# Side-chain swaps in a nanobody against a bacterial molybdenum cofactor carrier

Target, the molybdenum cofactor carrier: MPRGKVKIVSGGQTGVDRAALHAAREVGLAIGGWCPKGRLAEDGVIPPDLPLQETDSEDYAVRTEKNVLDSDGTLVISEGPLQGGTELTVKLALRHGKPLTVVNIASPPDVAALTRWVRDHGIRVLNVAGPRESSRPGIYAAARRYLREVFRRLSETPKE

Starting nanobody, numbered sequentially along its chain: QVQLQESGGGLVQAGESLRLSCAASGGTSNILIMGWFRQAPGKEREFVASIIWVVDIKYAMDFVKGRFTISRDNSKNTLYLQMNSLKPEDTAVYYCAAGLYVSRTPSEDTYQYWGQGTQVTVSS

Predicted starting complex, target first:
């Protein structure tokens, strides 16, 4: 696309993963990502309208690494200490030398600062990760709200 | 606005130790990485060591490995650099830095906030 729109990818899990895909689609950004074999998530089979590719493995860790590797950078949304798949995502991004930022959703950075980070690092495919809904109840709604504003700004032509 | 204040520098003899501290204040909730840089007179500022604040993963340059240890105290928002077996070539102003993200390679561009520096002088 002539405007360099960003594609948003995630693992399709409840919580932050799902919020990212929904927020991105709402504002017209392309979406995708890797999910486990069988389209596994804690709430069952990931809805087929989400255009995710399956890995050969049911192991969440396999698709987590693929999403880090197949993206230009990773945004982690969190609240509280990093655990489980979210912690793994951070470690994989560091291991592979990929751009990484971690947002505390309880006190998130200004939307302009985050969009500047994406643009300054030439991120065309942004991987988004964070806790599943059961681990942090309410995280889906909070993440979707914040991410909708971020992604709306990323879908616009840079003004300054 | 994150503010960083270094302390613990001074004059020591070769072979001795120093511990540098860096207190972070202000809007610290999104700090991802903190680190130490140093600048000797007439030289470019160089990376020494860093810690990924949220996962306690540490990086250090080869020239200080085994001698310098980076650590943190989350309850005080304080970064430390324990410097053992100091050599005259370690003489420099040491800067604390904090960043909101990690790039593909460690560089000064990763860090958005900087302290004023603390002098370390190692005499032979």
């Amino acid at each position: 696309m002539p405007r360099g729109k960003v594609k948003i990818v995630s693992g399709g899990q409840t919580g932050v993963d799902r919020a990212a895909l929904h927020a991105a689609r709402e504002v017209g950004l392309a979406i995708g990502g890797w999910c486990p074999k069988g389209r596994l998530a804690e709430d069952g089979v990931i809805p087929p309208d989400l255009p995710l590719q399956e890995t050969d493995s049911e192991d969440y860790a396999v698709r987590t690494e693929k999403n880090v590797l197949d993206s230009d950078g990773t945004l982690v949304i969190s609240e509280g200490p990093l655990q489980g798949g979210t912690e793994l995502t951070v470690k994989l991004a560091l291991r592979h030398g990929k751009p990484l930022t971690v947002v505390n959703i309880a006190s998130p950075p200004d939307v302009a600062a985050l969009t500047r980070w994406v643009r300054d690092h030439g991120i065309r495919v942004l991987n988004v990760a964070g806790p599943r809904e059961s681990s942090r109840p309410g995280i889906y709604a909070a993440a979707r709200r914040y991410l909708r504003e971020v992604f709306r700004r990323l879908s616009e032509t840079p003004k300054e | 606005q994150v503010q960083l204040q270094e302390s613990g520098g001074g004059l020591v003899q070769a072979g001795e130790s120093l511990r540098l501290s860096c207190a972070a204040s202000g809007g610290t909730s999104n700090i991802l990485i903190m680190g130490w840089f140093r600048q000797a007179p007439g030289k470019e500022r160089e990376f020494v060591a860093s810690i990924i604040w949220v996962v306690d993963i540490k990086y250090a340059m080869d020239f200080v490995k085994g001698r310098f240890t980076i650590s943190r105290d989350n309850s005080k928002n304080t970064l430390y650099l324990q410097m053992n077996s100091l050599k005259p070539e370690d003489t420099a102003v040491y800067y604390c830095a904090a960043g909101l993200y990690v790039s593909r390679t460690p560089s000064e561009d990763t860090y958005q906030y900087w302290g004023q520096g603390t002098q370390v002088t190692v005499s032979s």

All complexes here were modeled, and every binding outcome is a prediction drawn from those models, not a measurement.

## Round 1: Positions 29, 57, 100 and 104

The nanobody received tryptophan in place of Ser29 (CDR1), threonine in place of Ile57 (CDR2), and, in CDR3, isoleucine in place of Leu100 and valine in place of Arg104. Predicted binding was far weaker than for the starting design.

Originally, Ser29 hydrogen-bonded to target Ser107, Ile57 lay against target Lys91, Leu100's backbone bonded to target Thr101, and Arg104 rested on target Pro99. The variant could not be placed reliably, so the fate of these contacts was unknown.

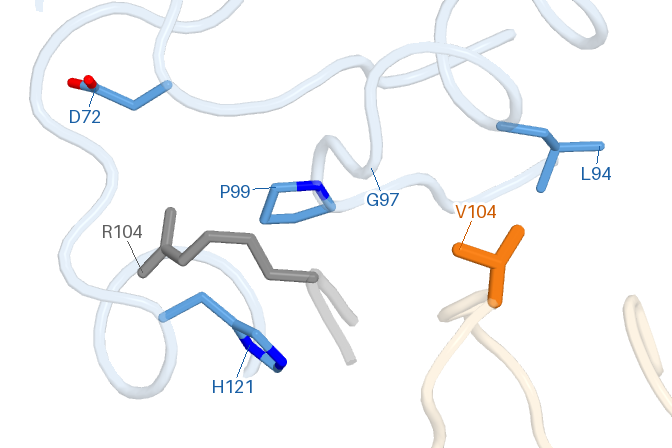
Valine (orange) in place of Arg104 (gray), overlaid on the earlier pose, with target residues including Gly97, Pro99 and His121 in blue. In every panel, a dashed line is a polar contact in that particular model; the text counts only contacts that most of the models share.

## Round 2: Position 103

Proline in place of CDR3's Ser103 was predicted to impair binding.

Serine had hydrogen-bonded to target His121, and the variant had no dependable pose. Proline lacks a hydroxyl and restricts the backbone, so it may have disturbed neighboring Val102, whose backbone paired with that of target Leu100.

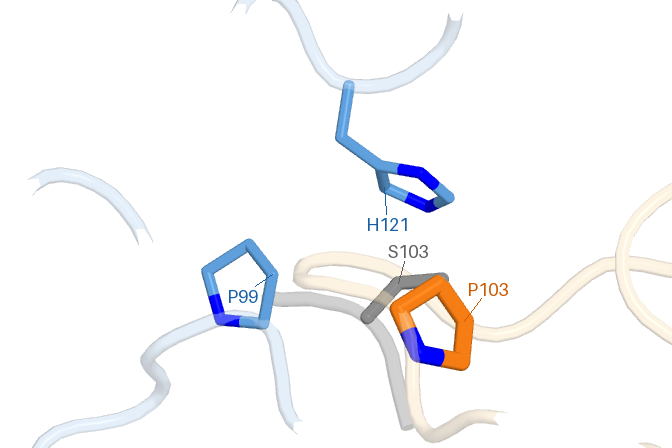
Proline in place of Ser103, with target Pro99 and His121.

## Round 3: Positions 30, 54, 57 and 100

This round tried methionine in place of Asn30 (CDR1), isoleucine in place of Val54 and leucine in place of Ile57 (both CDR2), and lysine in place of Leu100. The calculation strongly disfavored the set.

Asn30 had hydrogen-bonded to the backbone of target Asn104 and Ser107, which methionine's side chain could not mimic. Val54's contact with target Leu82 was also at stake, along with those of Ile57 and Leu100. With the pose uncertain, no single swap could be blamed.

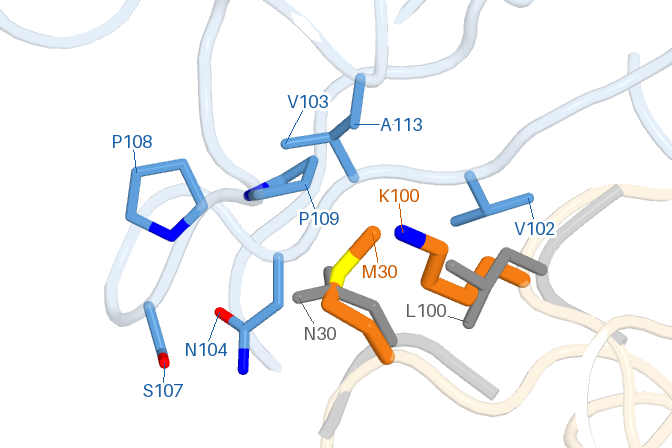
Methionine in place of Asn30 and lysine in place of Leu100, overlaid on the earlier pose near target Val102, Asn104, Ser107 and Pro109.

## Round 4: Position 29

Alanine in place of Ser29 was predicted to be helpful, and this variant became the running best.

The hydrogen bond to target Ser107 gave way to packing against target Asn104. A hydroxyl must shed water to bond with a partner, so the original bond may have been worth less than a small nonpolar contact.

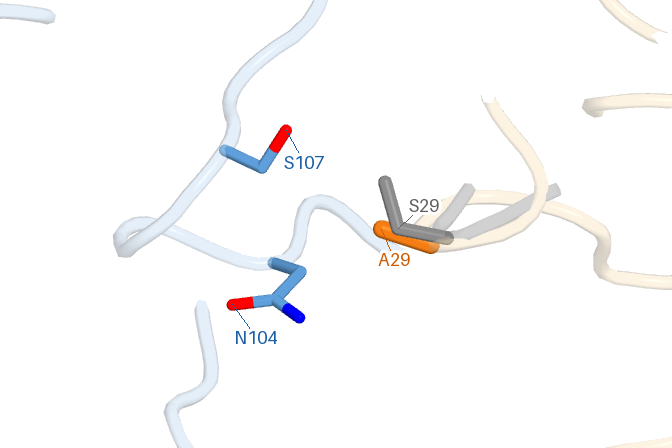
Alanine in place of Ser29, with target Asn104 and Ser107.

## Round 5: Position 54

With alanine in place of Val54, the nanobody was predicted to bind much more weakly than the running best.

Both residues touched target Leu82. Alanine has two fewer methyl groups, however, and probably covered that hydrophobic side chain less fully.

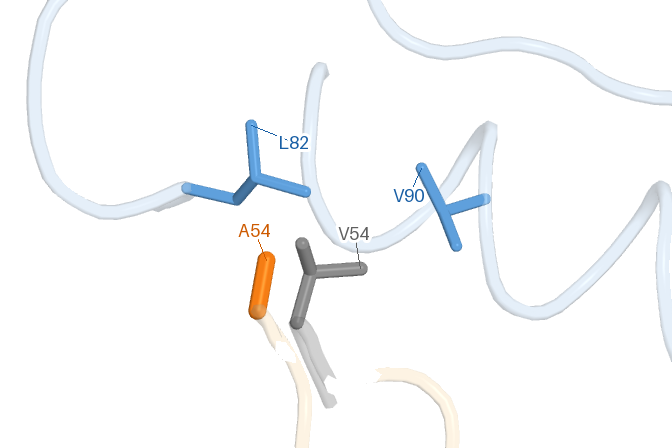
Alanine in place of Val54, with target Leu82 and Val90.

## Round 6: Position 101

Tryptophan in place of CDR3's Tyr101 was predicted to improve binding and was carried forward.

Like tyrosine, it lay against target Thr101, Trp117 and His121. Its larger double ring plausibly made fuller contact with this partly aromatic patch. Nanobody Asn30 also gained contact with target Pro109.

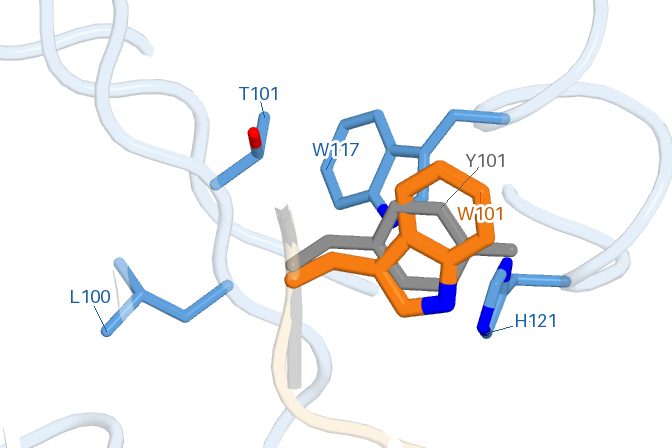
Tryptophan in place of Tyr101, with target Leu100, Thr101, Trp117 and His121.

## Round 7: Position 100

The calculation favored phenylalanine in place of the nanobody's Leu100, making this the new running best.

The backbone hydrogen bond to target Thr101 persisted, while nanobody Trp101 lost its packing on that threonine. These contacts did not explain the gain, though the ring may have helped shape CDR3.

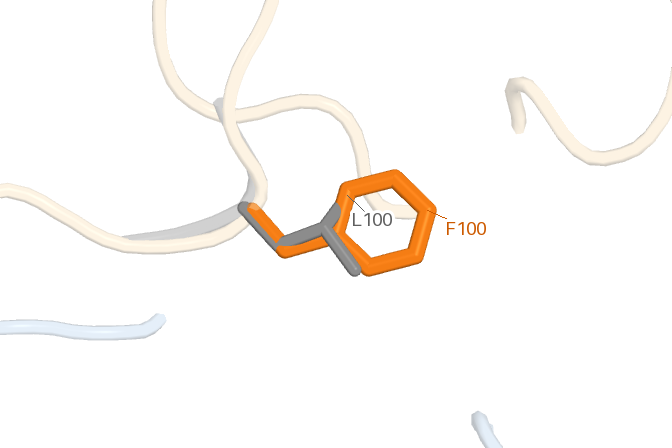
Phenylalanine in place of Leu100, with no target residue near enough to draw.

## Round 8: Position 103

Threonine in place of Ser103 was predicted to be harmless but no help, so serine stayed.

In the running best, serine only grazed target Gly97, Pro99 and His121. Threonine did the same, its extra methyl apparently finding little to touch.

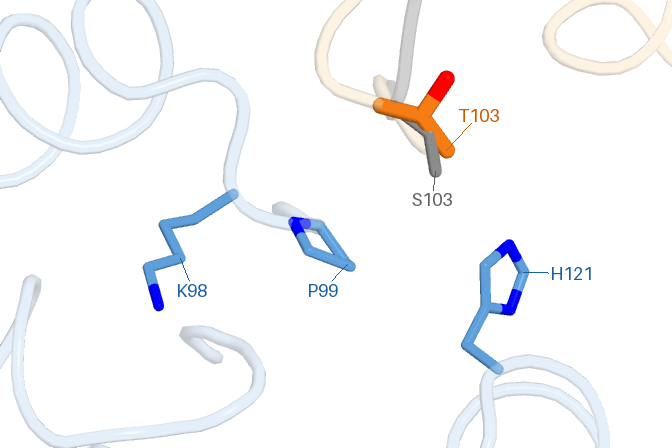
Threonine in place of Ser103, with target Lys98, Pro99 and His121.

## Round 9: Position 32

Tyrosine in place of CDR1's Leu32 was predicted to be very harmful.

Leucine had nestled against the target strand at Leu100, Thr101 and Val102. Tyrosine met target Val102 and Val103 instead, and the pose shifted. Nanobody Asn30 lost its hydrogen bond to target Asn104, Phe100 lost its bond to target Thr101, and Trp101 left target His121. The ring was probably too bulky for the space.

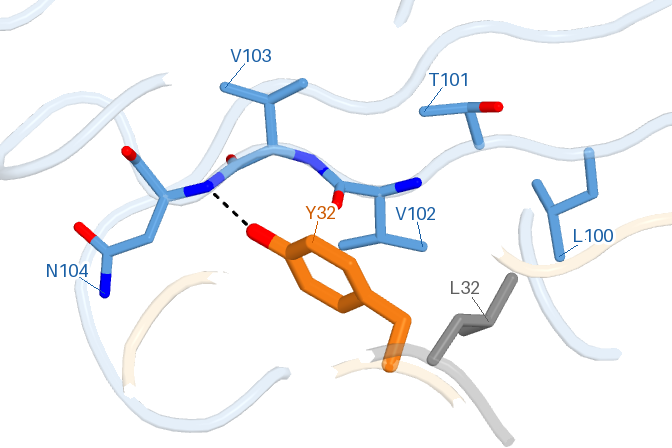
Tyrosine in place of Leu32, with target residues Leu100 through Asn104.

## Round 10: Positions 55, 103, 105 and 106

The swaps were isoleucine in place of Val55 in CDR2 and, in CDR3, arginine in place of Ser103, valine in place of Thr105 and serine in place of Pro106. Predicted binding was stronger, and all four joined the running best.

Ile55 kept valine's contact with target Val90 and also reached target Leu82. Arg103 leaned on target Pro99, which serine had only brushed, and Trp101 regained target Thr101. Positions 105 and 106 made no lasting target contact before or after. Longer side chains covering more nonpolar surface could explain the gain, but no swap was tested alone.

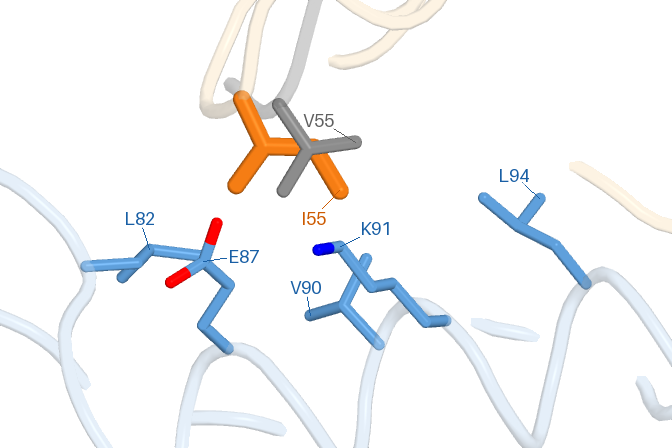
Isoleucine in place of Val55, with target Leu82, Glu87, Val90, Lys91 and Leu94.

## Round 11: Position 32

Phenylalanine in place of Leu32 left predicted binding far weaker.

The ring kept leucine's partners, target Leu100 and Val102, and nanobody Val102 gained packing on target Leu100, so the contacts alone did not explain the loss. Together with the tyrosine result, it suggested that a rigid aromatic ring fitted poorly here, with or without a hydroxyl.

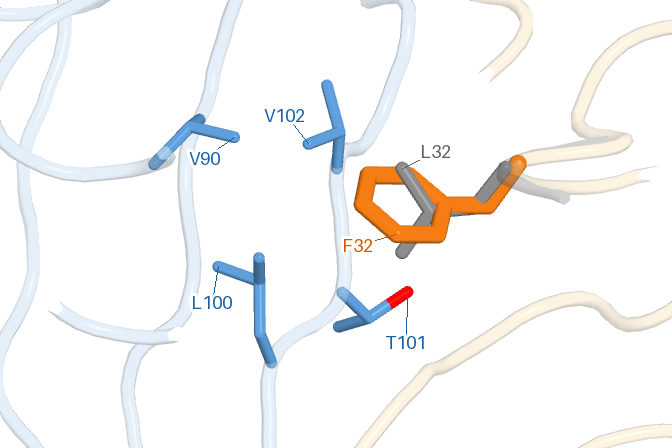
Phenylalanine in place of Leu32, with target Val90, Leu100, Thr101 and Val102.

## Round 12: Positions 54, 55, 100 and 102

Proline in place of Val54, leucine in place of Ile55, glycine in place of Phe100 and tyrosine in place of CDR3's Val102 were together predicted to impair binding severely.

Pro54 kept target Leu82 but lost target Val102, and Trp101 lost target Thr101. Leu55 added target Glu87 and Lys91, while Tyr102 added packing on target Gly97 and Leu100 to that on Leu94. The backbone hydrogen bonds at nanobody positions 100 and 102 survived. Proline's rigidity or glycine's flexibility may have outweighed the new contacts.

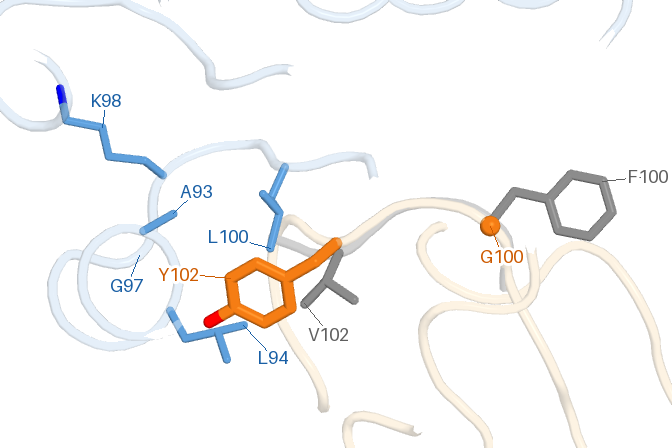
Tyrosine in place of Val102 and glycine in place of Phe100, with target Ala93, Leu94, Gly97, Lys98 and Leu100.

## Round 13: Positions 29, 32, 55 and 102

This variant had lysine in place of Ala29, isoleucine in place of Leu32, leucine in place of Ile55 and isoleucine in place of Val102. It was predicted to bind much more weakly.

Ala29 had by now only skimmed target Asn104 and Ser107, and lysine skimmed just the latter. Leu55 and Ile102 kept their predecessors' contacts. Ile32 traded target Leu100 and Val102 for Thr101, making its earlier branching a plausible but unproven cause.

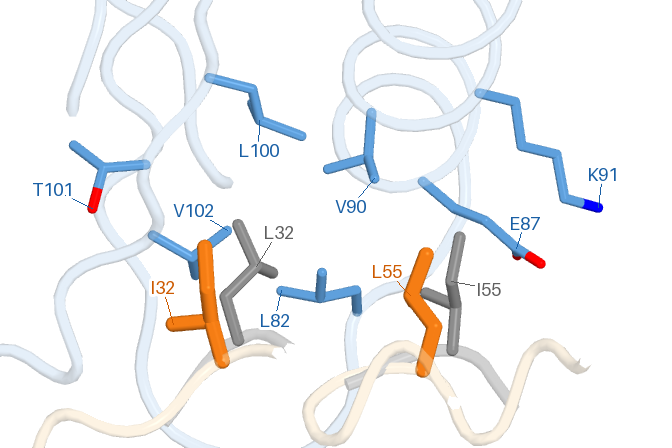
Leucine in place of Ile55 and isoleucine in place of Leu32, with target Leu82, Val90, Leu100, Thr101 and Val102.

## Round 14: Position 57

Leucine in place of Ile57 made little difference to predicted binding and was not kept.

Isoleucine had rested on target Lys91, whereas leucine merely brushed target Leu94. Nanobody Ile55 picked up the contact with Lys91, perhaps compensating.

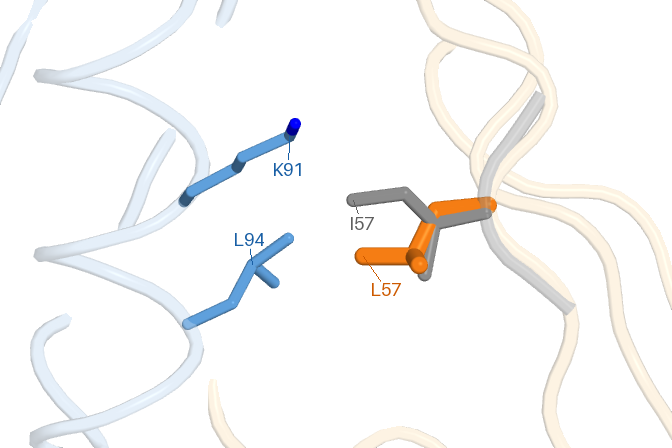
Leucine in place of Ile57, with target Lys91 and Leu94.

## Round 15: Positions 29, 30, 52 and 100

The nanobody took lysine in place of Ala29, arginine in place of Asn30, methionine in place of Ile52 (CDR2) and leucine in place of Phe100. The combination was strongly disfavored by the calculation.

Lys29 again only grazed target Ser107, Met52 kept isoleucine's contact with target Leu94, and Leu100 kept the backbone bond to target Thr101. Arg30 lay on target Pro109 but lacked asparagine's hydrogen bonds to the target backbone. That loss and the reversal of round 7 may both have contributed.

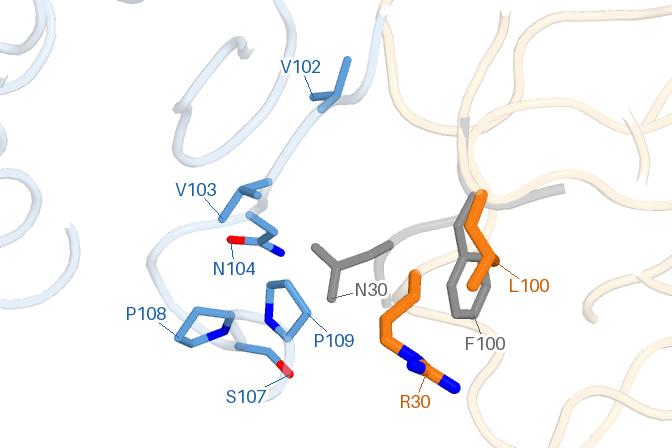
Arginine in place of Asn30 and leucine in place of Phe100, with target Val102, Asn104, Ser107 and Pro109.

## What the predictions favored against this target

The best design came from round 10 and carried Ala29, Ile55, Phe100, Trp101, Arg103, Val105 and Ser106. It had a confidently modeled interface and was predicted to bind far more tightly than the start.

Final nanobody: QVQLQESGGGLVQAGESLRLSCAASGGTANILIMGWFRQAPGKEREFVASIIWVIDIKYAMDFVKGRFTISRDNSKNTLYLQMNSLKPEDTAVYYCAAGFWVRRVSSEDTYQYWGQGTQVTVSS

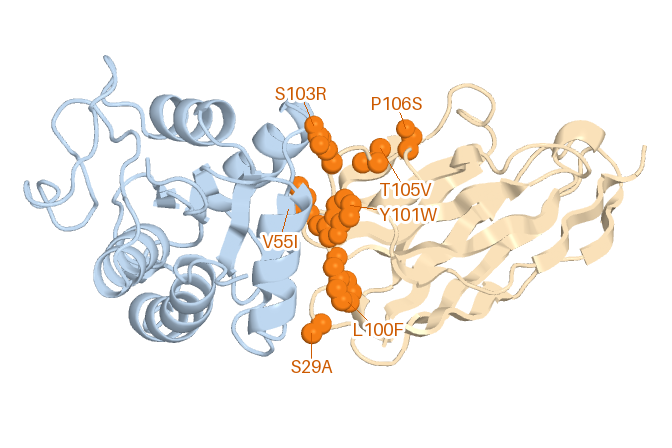
The final complex, with the target pale blue, the nanobody pale orange and the changed side chains as orange spheres.

The predictions favored aliphatic side chains over the target's nonpolar surface: nanobody Leu32 on target Leu100 and Val102, Val54 on target Leu82 and Val102, and Ile55 on target Leu82 and Val90. Nanobody Ile52 and Val102 covered target Leu94. A large aromatic was favored at nanobody position 101, against target Trp117 and His121, as were phenylalanine at 100 and alanine at 29.

Hydrogen bonds anchored this packing, from nanobody Asn30 to the backbone of target Asn104 and Ser107, and from the nanobody backbone at 100 and 102 to target Thr101 and Leu100. Asn30 was replaced only in combinations, so the case for keeping it was indirect.

Position 57 accepted isoleucine or leucine, and 103 accepted serine, threonine or, alongside other swaps, arginine. The clearest choices to avoid in the nanobody, by these predictions, were aromatic rings at 32, alanine at 54 and proline at 103.